# Reshaping a minibinder for a SUKH-4 immunity protein

The target is a SUKH-4 immunity protein from a toxin-antitoxin system of Actinomycetes. Its binding site is built largely from loops, flanked by helices and strands, and mixes many acidic side chains with aromatic and aliphatic patches.

Target sequence: MVDPSSDLPGRIRALGLPDVVGRIAVDGGESVSPALWYRAKSVWPEVAEAAMGAVDEELVPLWACDTTHAFAGRGRYLLLAPEADEPLSVFADFAGLVRDLLTDLYEDQEDDAERERVAHLLLPAEEAEAALVPKER

Starting minibinder, 92 residues: MSELEKKLMKYAIILKKLIESVGEQAGLSEEYVSRIKSEIDAAENAAELKPIVHVLLEKIAEVKSERARHRKRVIAETMLRKLEELEAEEKQ

The predicted pose of the binder on its target:
Amino acid sequence: MVDPSSDLPGRIRALGLPDVVGRIAVDGGESVSPALWYRAKSVWPEVAEAAMGAVDEELVPLWACDTTHAFAGRGRYLLLAPEADEPLSVFADFAGLVRDLLTDLYEDQEDDAERERVAHLLLPAEEAEAALVPKER
Amino acid sequence: MSELEKKLMKYAIILKKLIESVGEQAGLSEEYVSRIKSEIDAAENAAELKPIVHVLLEKIAEVKSERARHRKRVIAETMLRKLEELEAEEKQ
């Protein structure tokens, strides 16, 4: 198997995701916003590979937090922990994954203006505004 | 390298990343985190890594965020189960 982090920007672009996601995957979220210093680190190939066994589908890693990786899968998005038997979270679309990230930033008390900017970097305006509403606990 | 040694190395990598993350969220010193990573690197088998996971669980409890605490706990408990499986394989 080729390195799972091979050509991540190209693979991410092929999914139709914004180019900034490819930058996060390689350079880390802090390279695009200080609010992302903890919650969206660059992909850790060995740890990402250890998480892929939880599902039987091709996965593209997007970013890391706490050894957990966000992945794009087949028609869905997932948070996968290494060596876990099942996903920690499953989202029907990218906006759902982003809303989860923005909720984390809200609970971390990151700057509201940066959280809003991150939303608009990752999503079209209408989806960004919807994703900024935090999920209930 | 044997399959058992490959598993041990993989788990060690995961644990080192976990202690880095816990250190950031619980405010552990860089010196403390570095020492735990050195202990992980020194472990020669699964039985030697298991006590380190228990230390991680204690430190995870110091993380204030409920969501972060839960996610880290799931990872640590998964690693403990995997190390118990590996320990059993090492004895066969």
């Amino acid at each position: 198997m080729v390195d799972p982090s091979s050509d991540l920007p190209g693979r991410i672009r092929a999914l139709g995701l914004p180019d900034v996601v490819g930058r996060i995957a390689v350079d880390g979220g802090e390279s695009v916003s200080p609010a992302l210093w903890y919650r969206a680190k660059s992909v850790w190939p060995e740890v990402a590979e250890a998480a892929m066994g939880a599902v039987d589908e091709e996965l593209v890693p997007l970013w890391a937090c706490d050894t957990t990786h966000a992945f794009a899968g087949r028609g869905r998005y997932l948070l996968l922990a290494p060596e876990a038997d099942e996903p920690l979270s499953v989202f029907a679309d990218f906006a759902g994954l982003v809303r989860d990230l923005l909720t984390d930033l809200y609970e971390d008390q990151e700057d509201d203006a940066e959280r809003e900017r991150v939303a608009h970097l990752l999503l079209p305006a209408e989806e960004a505004e919807a994703a900024l509403v935090p999920k209930e606990r | 390298m044997s399959e058992l040694e490959k598993k041990l190395m993989k788990y060690a990598i995961i644990l080192k990343k976990l202690i880095e993350s816990v250190g950031e969220q619980a405010g552990l010193s860089e010196e403390y985190v570095s020492r735990i990573k050195s202990e992980i690197d020194a472990a020669e088998n699964a039985a030697e890594l298991k006590p380190i996971v228990h230390v991680l669980l204690e430190k995870i409890a110091e993380v204030k965020s409920e969501r972060a605490r839960h996610r880290k706990r799931v990872i640590a408990e998964t690693m403990l189960r995997k190390l118990e499986e590996l320990e059993a394989e090492e004895k066969q």

All the structures and binding outcomes here are computed, and none has been measured.

The binder starts out using two helices. On helix 1, Lys17 lies against target Trp44, Ser21 hydrogen-bonds to target Asp66, and Glu24 pairs with target Lys41. On helix 4, Arg67 and Arg71 reach the target's acidic patch around Asp104, while Lys72 engages target Tyr38 and Asp66. Each design is made from the best one so far, the parent sequence, and compared with it.

## Q25M + T78A

The model's verdict on Q25M + T78A is impaired binding. In the parent sequence, Gln25 on helix 1 rests against target Tyr38, and Thr78 on helix 4 against target Glu83. Both swaps remove polar groups, but the variant has no reliable pose to show which matters. The starting sequence stays.

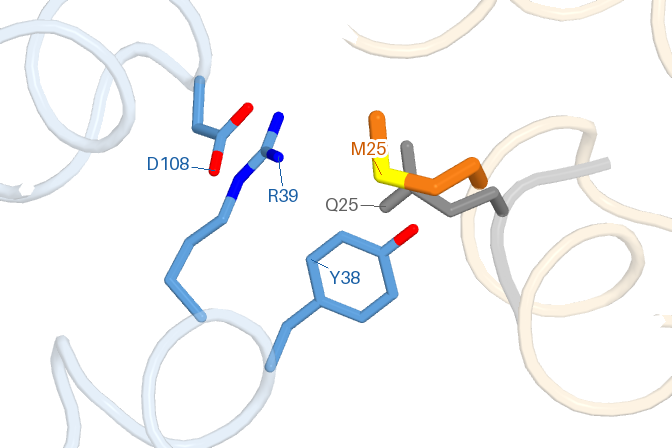
Q25M near target Tyr38, Arg39 and Asp108, with the old side chain gray, the new one orange and target residues blue. These views use one predicted model apiece and draw its polar contacts as dashes; the text goes by what most predictions agree on, which may be fewer bonds.

## R67Y + K72Y

Introduced into the parent sequence, R67Y + K72Y produces a large loss in predicted binding. Before the swaps, binder Arg67 forms salt bridges with target Asp100, Asp104 and Glu107, and binder Lys72 with target Asp66. Tyrosine cannot supply those positive charges, which may be why the model no longer places the binder with confidence. Neither swap is kept.

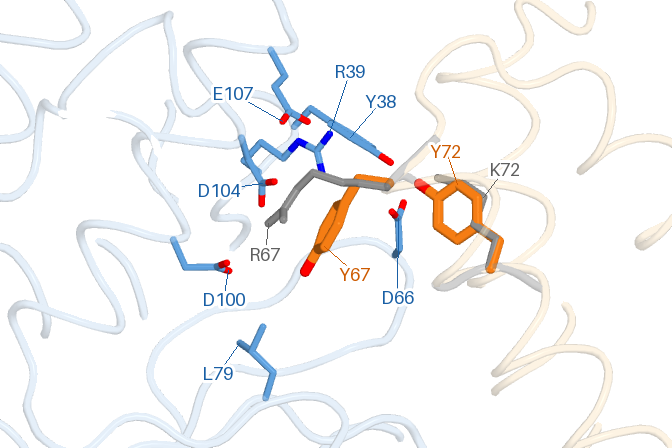
R67Y + K72Y laid onto the earlier design's pose, near target Tyr38, Asp66, Asp100, Asp104 and Glu107.

## R67H + R71Q

Relative to the parent sequence, R67H + R71Q is predicted to bind far worse. Both binder arginines pair with target Asp100 and Asp104, although Arg71 also sits near the like charge of target Arg39. With shorter, largely neutral replacements, no dependable pose emerges. The lost attraction presumably outweighs any relief from repulsion, and the arginines stay.

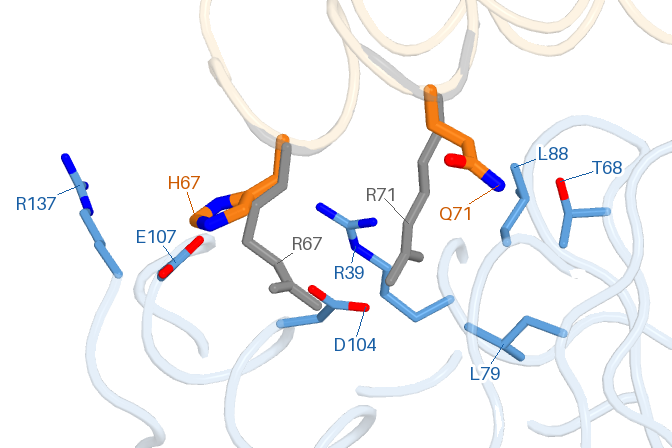
R67H + R71Q laid onto the earlier design's pose, near target Arg39, Asp104 and Glu107.

## H70G + I75T

Once H70G + I75T is introduced, the modelled interaction strengthens. On helix 4, Ile75 only grazes the target around Thr67 and Pro82, whereas Thr75 hydrogen-bonds to target Glu83. Binder position 70 makes no lasting contact either way.

The pose also shifts. Binder Lys10 trades its salt bridge with target Glu83 for a hydrogen bond to the backbone of target Pro82, binder Ile14 replaces Tyr11 against Glu83, and binder Arg67 lets go of target Asp100. The new hydroxyl is a plausible cause of the gain, but glycine may contribute. Both swaps enter the parent sequence.

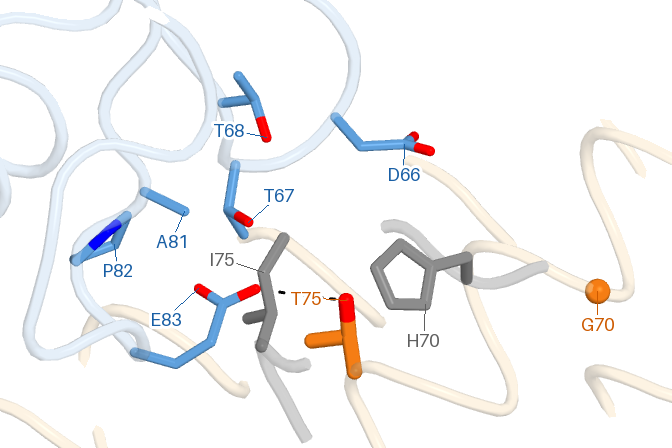
H70G + I75T, with target Asp66, Thr67, Pro82 and Glu83.

## I13Y + K17R

For I13Y + K17R, the model returns severely impaired binding. On helix 1 of the parent sequence, Ile13 touches target Glu46 and Val47, and Lys17 now lies along target Val47, Asp66 and Thr67. Bulkier side chains may crowd this shared surface, though the variant's placement is too uncertain to tell. The pair is dropped.

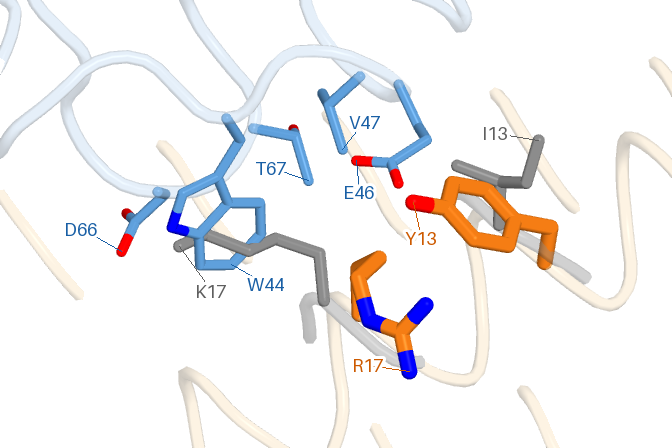
I13Y + K17R beside target Trp44, Glu46, Val47, Asp66 and Thr67.

## I13R + R71Y

Putting I13R + R71Y into the parent sequence causes a steep loss in predicted binding. Binder Ile13 offers target Val47 a nonpolar partner, and binder Arg71 now hydrogen-bonds to target Thr68. A charge at the first position and a rigid ring at the second could each be disruptive. No convincing pose remains, and neither swap is retained.

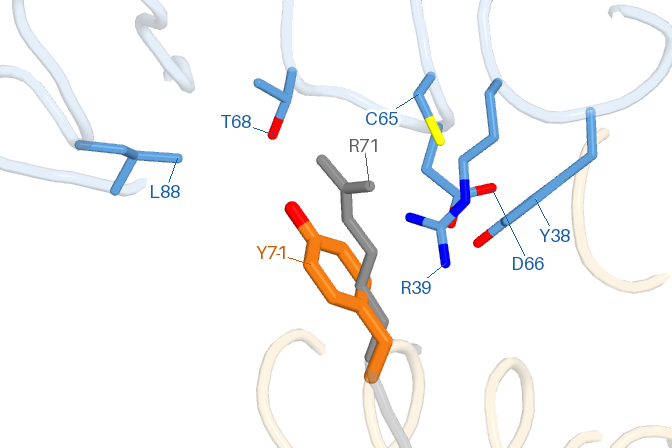
R71Y laid onto the earlier design's pose, near target Tyr38, Arg39, Thr68 and Leu88.

## E20G + R67K

Compared with the parent sequence, E20G + R67K is expected to bind much worse. Binder Glu20 leans on target Trp44, while binder Arg67 pairs with target Glu107 and Asp108. Glycine removes a packing side chain and may loosen helix 1; lysine keeps the charge but lacks arginine's reach and broad hydrogen-bonding head. Either could explain the unsettled pose, and both are discarded.

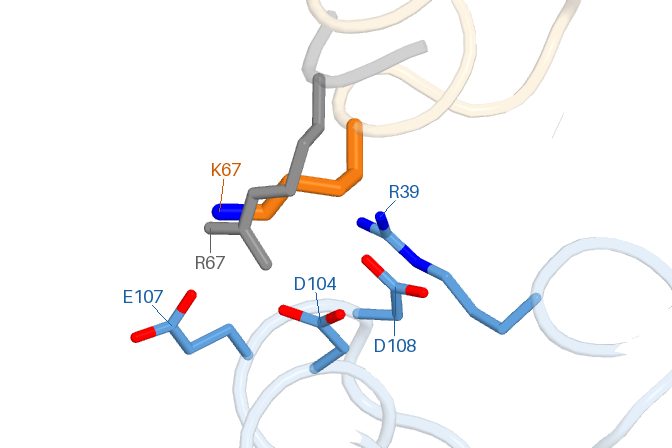
R67K among target Arg39, Asp104, Glu107 and Asp108.

## K6E + K17M

With K6E + K17M in place, the predicted interaction grows stronger. Binder position 6 has no persistent target contact before or after. Met17 keeps the lysine's contacts with target Val47, Asp66 and Thr67 and adds Trp44. Despite the nearby aspartate, this spot seems to suit a flexible nonpolar chain, although an indirect effect of Glu6 cannot be excluded. Both swaps are carried forward.

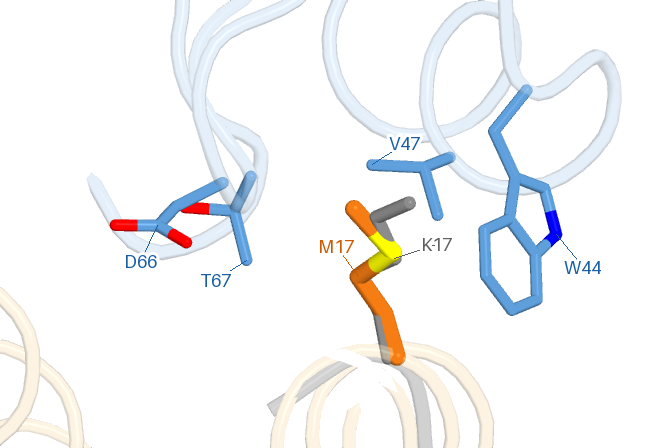
K17M beside target Trp44, Val47, Asp66 and Thr67.

## K10W + T78K

The computed result for K10W + T78K is greatly impaired binding. In the parent sequence, Lys10 hydrogen-bonds to the backbone of target Pro82, and Thr78 sits against target Glu83. A lysine near that glutamate looks attractive, but both replacements are larger and may not fit. The model cannot settle on a pose, and the parent sequence stands.

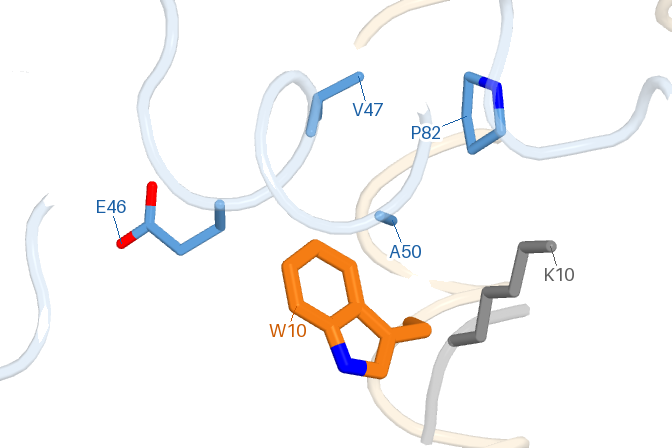
K10W near target Glu46, Val47, Ala50 and Pro82.

## S21Y + R67M

Added to the parent sequence, S21Y + R67M lowers predicted binding. Binder Tyr21 spreads over target Lys41, Trp44 and Asp66 but loses serine's hydrogen bond to Asp66. Binder Met67 touches target Tyr38 and Asp108, giving up the salt bridges to Glu107 and Asp108. Elsewhere, binder Arg71 replaces Gln25 against target Tyr38, and binder Lys82 leaves target Glu83. The added packing apparently cannot repay the lost polar bonds, so the design is set aside.

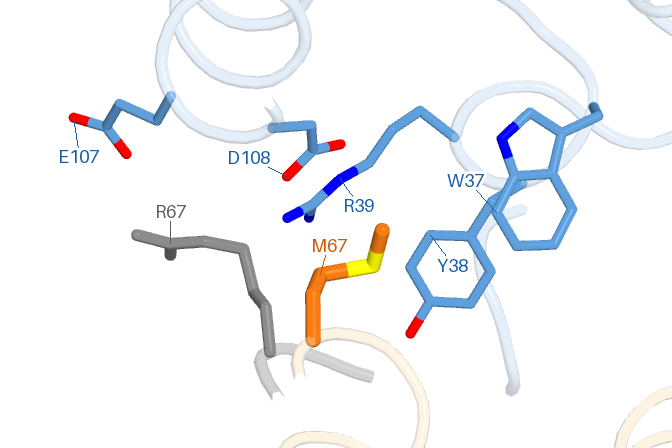
R67M near target Tyr38, Arg39, Glu107 and Asp108.

## I14L + M17L

Against the parent sequence, I14L + M17L is predicted to bind far more weakly. Binder Ile14 fits against target Pro82 and Glu83, and binder Met17 stretches across target Trp44, Val47, Asp66 and Thr67. Leucine keeps both positions hydrophobic but changes their branching, and the pose becomes unreliable. Shape seems to matter at one or both sites. Neither leucine is kept.

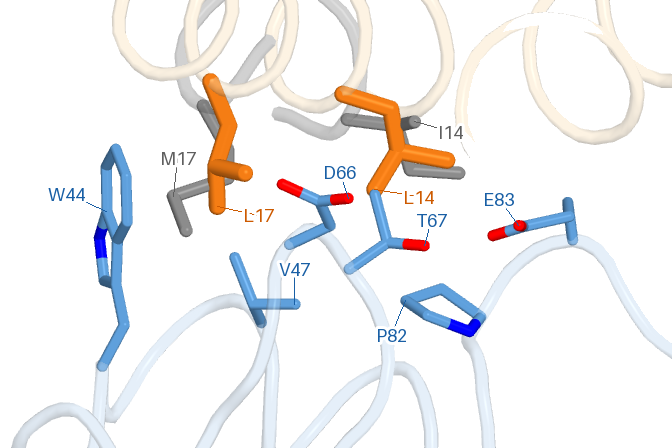
I14L + M17L with target Trp44, Val47, Pro82 and Glu83.

## T78R + K82N

After T78R + K82N, the modelled interaction weakens sharply. Binder Thr78 and Lys82, a turn apart on helix 4, both touch target Glu83. The swaps move the positive charge to position 78 and leave no trustworthy pose. Like the earlier lysine, arginine may be too long there, though losing Lys82 could matter as much. The parent sequence is unchanged.

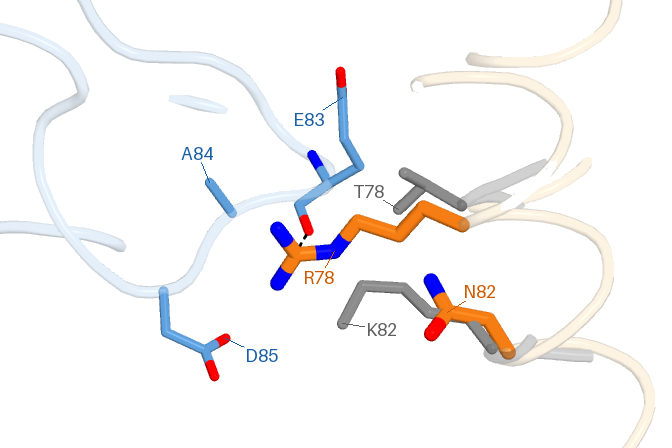
T78R + K82N beside target Glu83, Ala84 and Asp85.

## Q25N + L56M

The model reports improved binding for Q25N + L56M. Binder Gln25 touches target Trp37 and Tyr38, while the shorter Asn25 keeps only Tyr38. Binder Glu24 picks up Trp37 and binder Met17 reaches target His69, although binder Arg67 nears the like charge of target Arg137. Position 56, on binder helix 3, has no stable target contact in either form. Helix 1 may be seating better, through either swap, and both join the parent sequence.

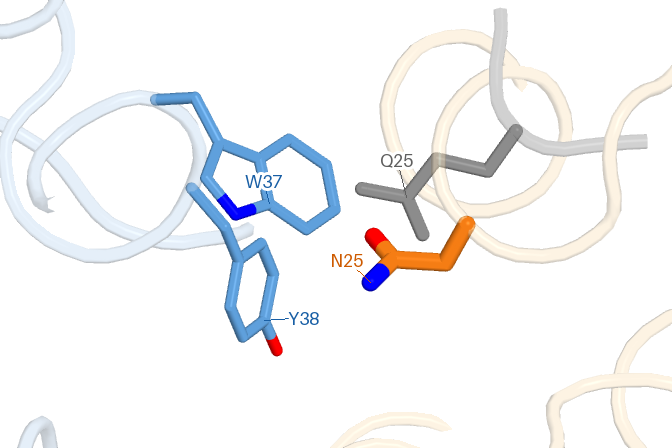
Q25N beside target Trp37 and Tyr38.

## M17K + N25R

In the parent sequence, M17K + N25R brings a loss in computed binding. Binder Lys17 retains most of methionine's contacts but misses target His69, and binder Arg25 lies on target Trp37 instead of Tyr38. Binder Ile13 also leaves target Val47. Binder Arg71 gains a salt bridge to target Glu83 and contact with Leu88, apparently too little to compensate. Met17 and Asn25 stay.

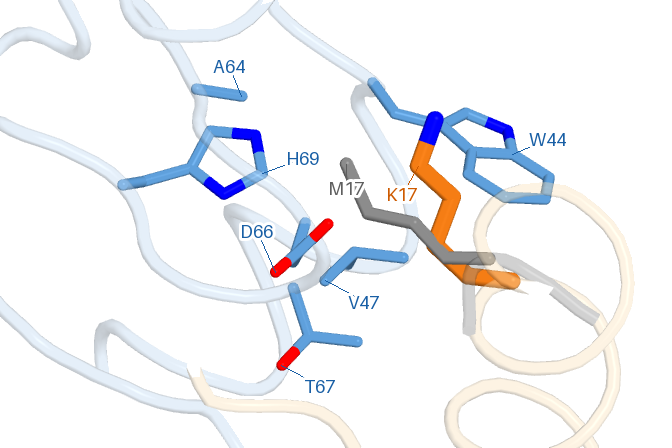
M17K among target Trp44, Val47, Asp66, Thr67 and His69.

## I36L + R73L

Relative to the parent sequence, I36L + R73L is expected to bind better. Neither position 36 on binder helix 2 nor position 73 on helix 4 holds a consistent target contact, before or after, so the contacts do not explain the gain. Leucine favors helices and might steady the binder's own fold. Both swaps are adopted.

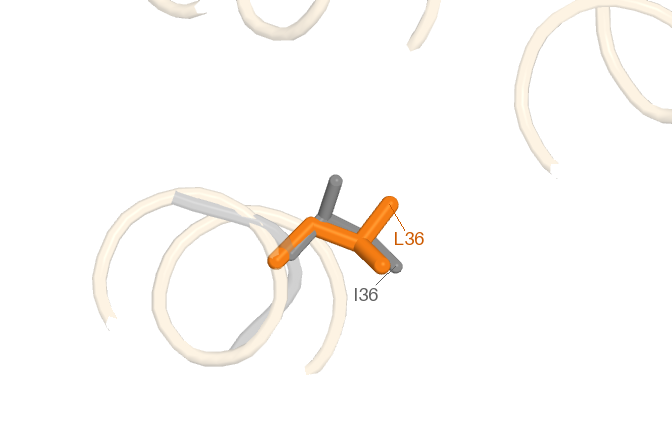
I36L, with no target residue close enough to be drawn.

## M17N + T75E

Once M17N + T75E is made, the predicted interaction becomes much weaker. The shorter binder Asn17 loses target Asp66 and His69, and binder Ile13 slips off target Val47. Binder Glu75 exchanges threonine's hydrogen bond to target Glu83 for bonds to Thr67 and Thr68, bringing its negative charge close to target Asp66. Repulsion and thinner packing plausibly outweigh the gains, which include a restored salt bridge from binder Lys10 to target Glu83. The swaps are not kept.

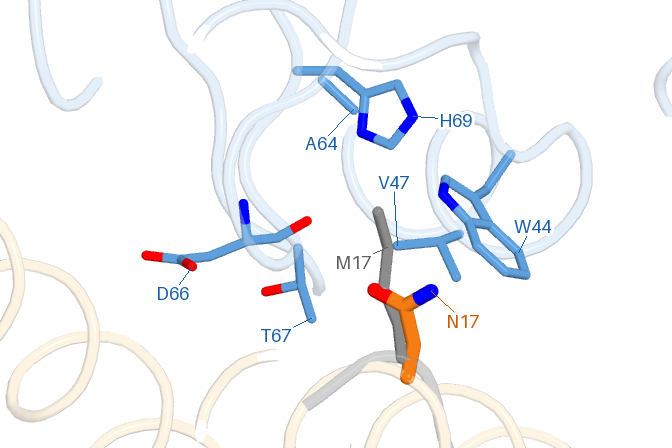
M17N among target Trp44, Val47, Asp66, Thr67 and His69.

## M17K + N25R, revisited

With Leu36 and Leu73 now in the parent sequence, the model's output for M17K + N25R is again impaired binding. This time binder Arg25 touches both target Trp37 and Tyr38, while binder Lys17 still misses target His69. That recurring gap points toward position 17, without isolating it. The parent sequence is retained.

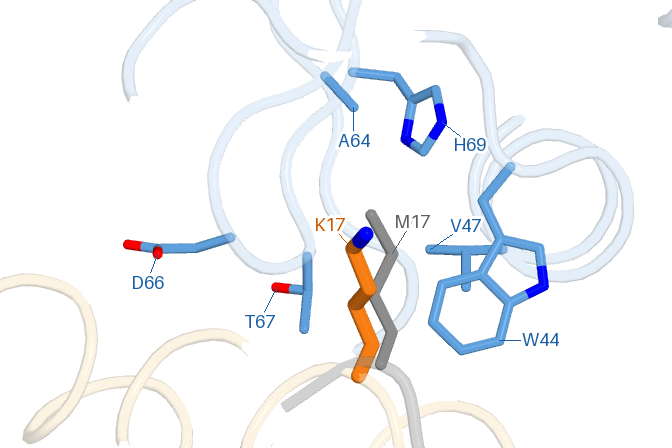
M17K with target Trp44, Val47, Ala64, Asp66, Thr67 and His69.

## The final design and what this target wants

The best design carries K6E + K17M + Q25N + I36L + L56M + H70G + R73L + I75T. It is predicted to bind far better than the start, with a confidently modelled interface.

Final sequence: MSELEEKLMKYAIILKMLIESVGENAGLSEEYVSRLKSEIDAAENAAELKPIVHVMLEKIAEVKSERARGRKLVTAETMLRKLEELEAEEKQ

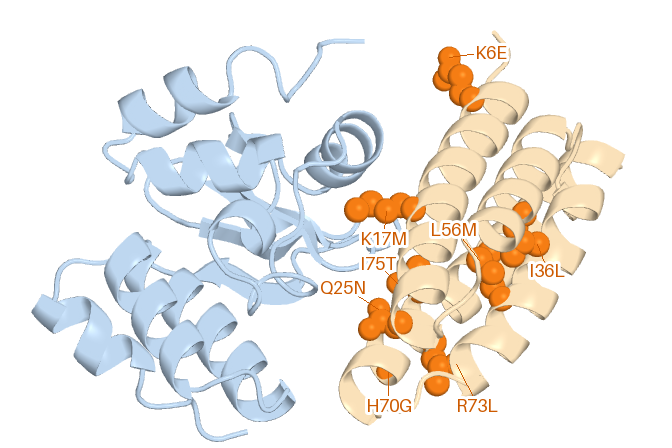
The final complex, with the target pale blue, the binder pale orange and side chains that differ from the start as orange spheres.

On binder helix 1, the predictions favor closely fitted nonpolar side chains: Ile13 against target Val47, Ile14 against target Pro82, and flexible Met17 spanning target Trp44, Val47 and His69. Beside them, a small hydrogen-bonding Ser21 meets target Asp66, acidic Glu24 pairs with target Lys41, and compact Asn25 rests on target Tyr38.

On helix 4, they favor positive charges and small polar groups. Binder Arg67 serves target Asp104, Glu107 and Asp108, and binder Lys72 serves target Asp66 and Tyr38. Binder Arg71, Thr75, Thr78 and Lys82 gather around target Glu83.

Because the swaps come in pairs, each single-position preference remains an inference. Taken together, the predictions argue against stripping the binder's charges at 67, 71 and 72, adding bulk at 10, 13, 21 or 78, putting a branched or polar side chain at 17, and placing an acid at 75 beside target Asp66.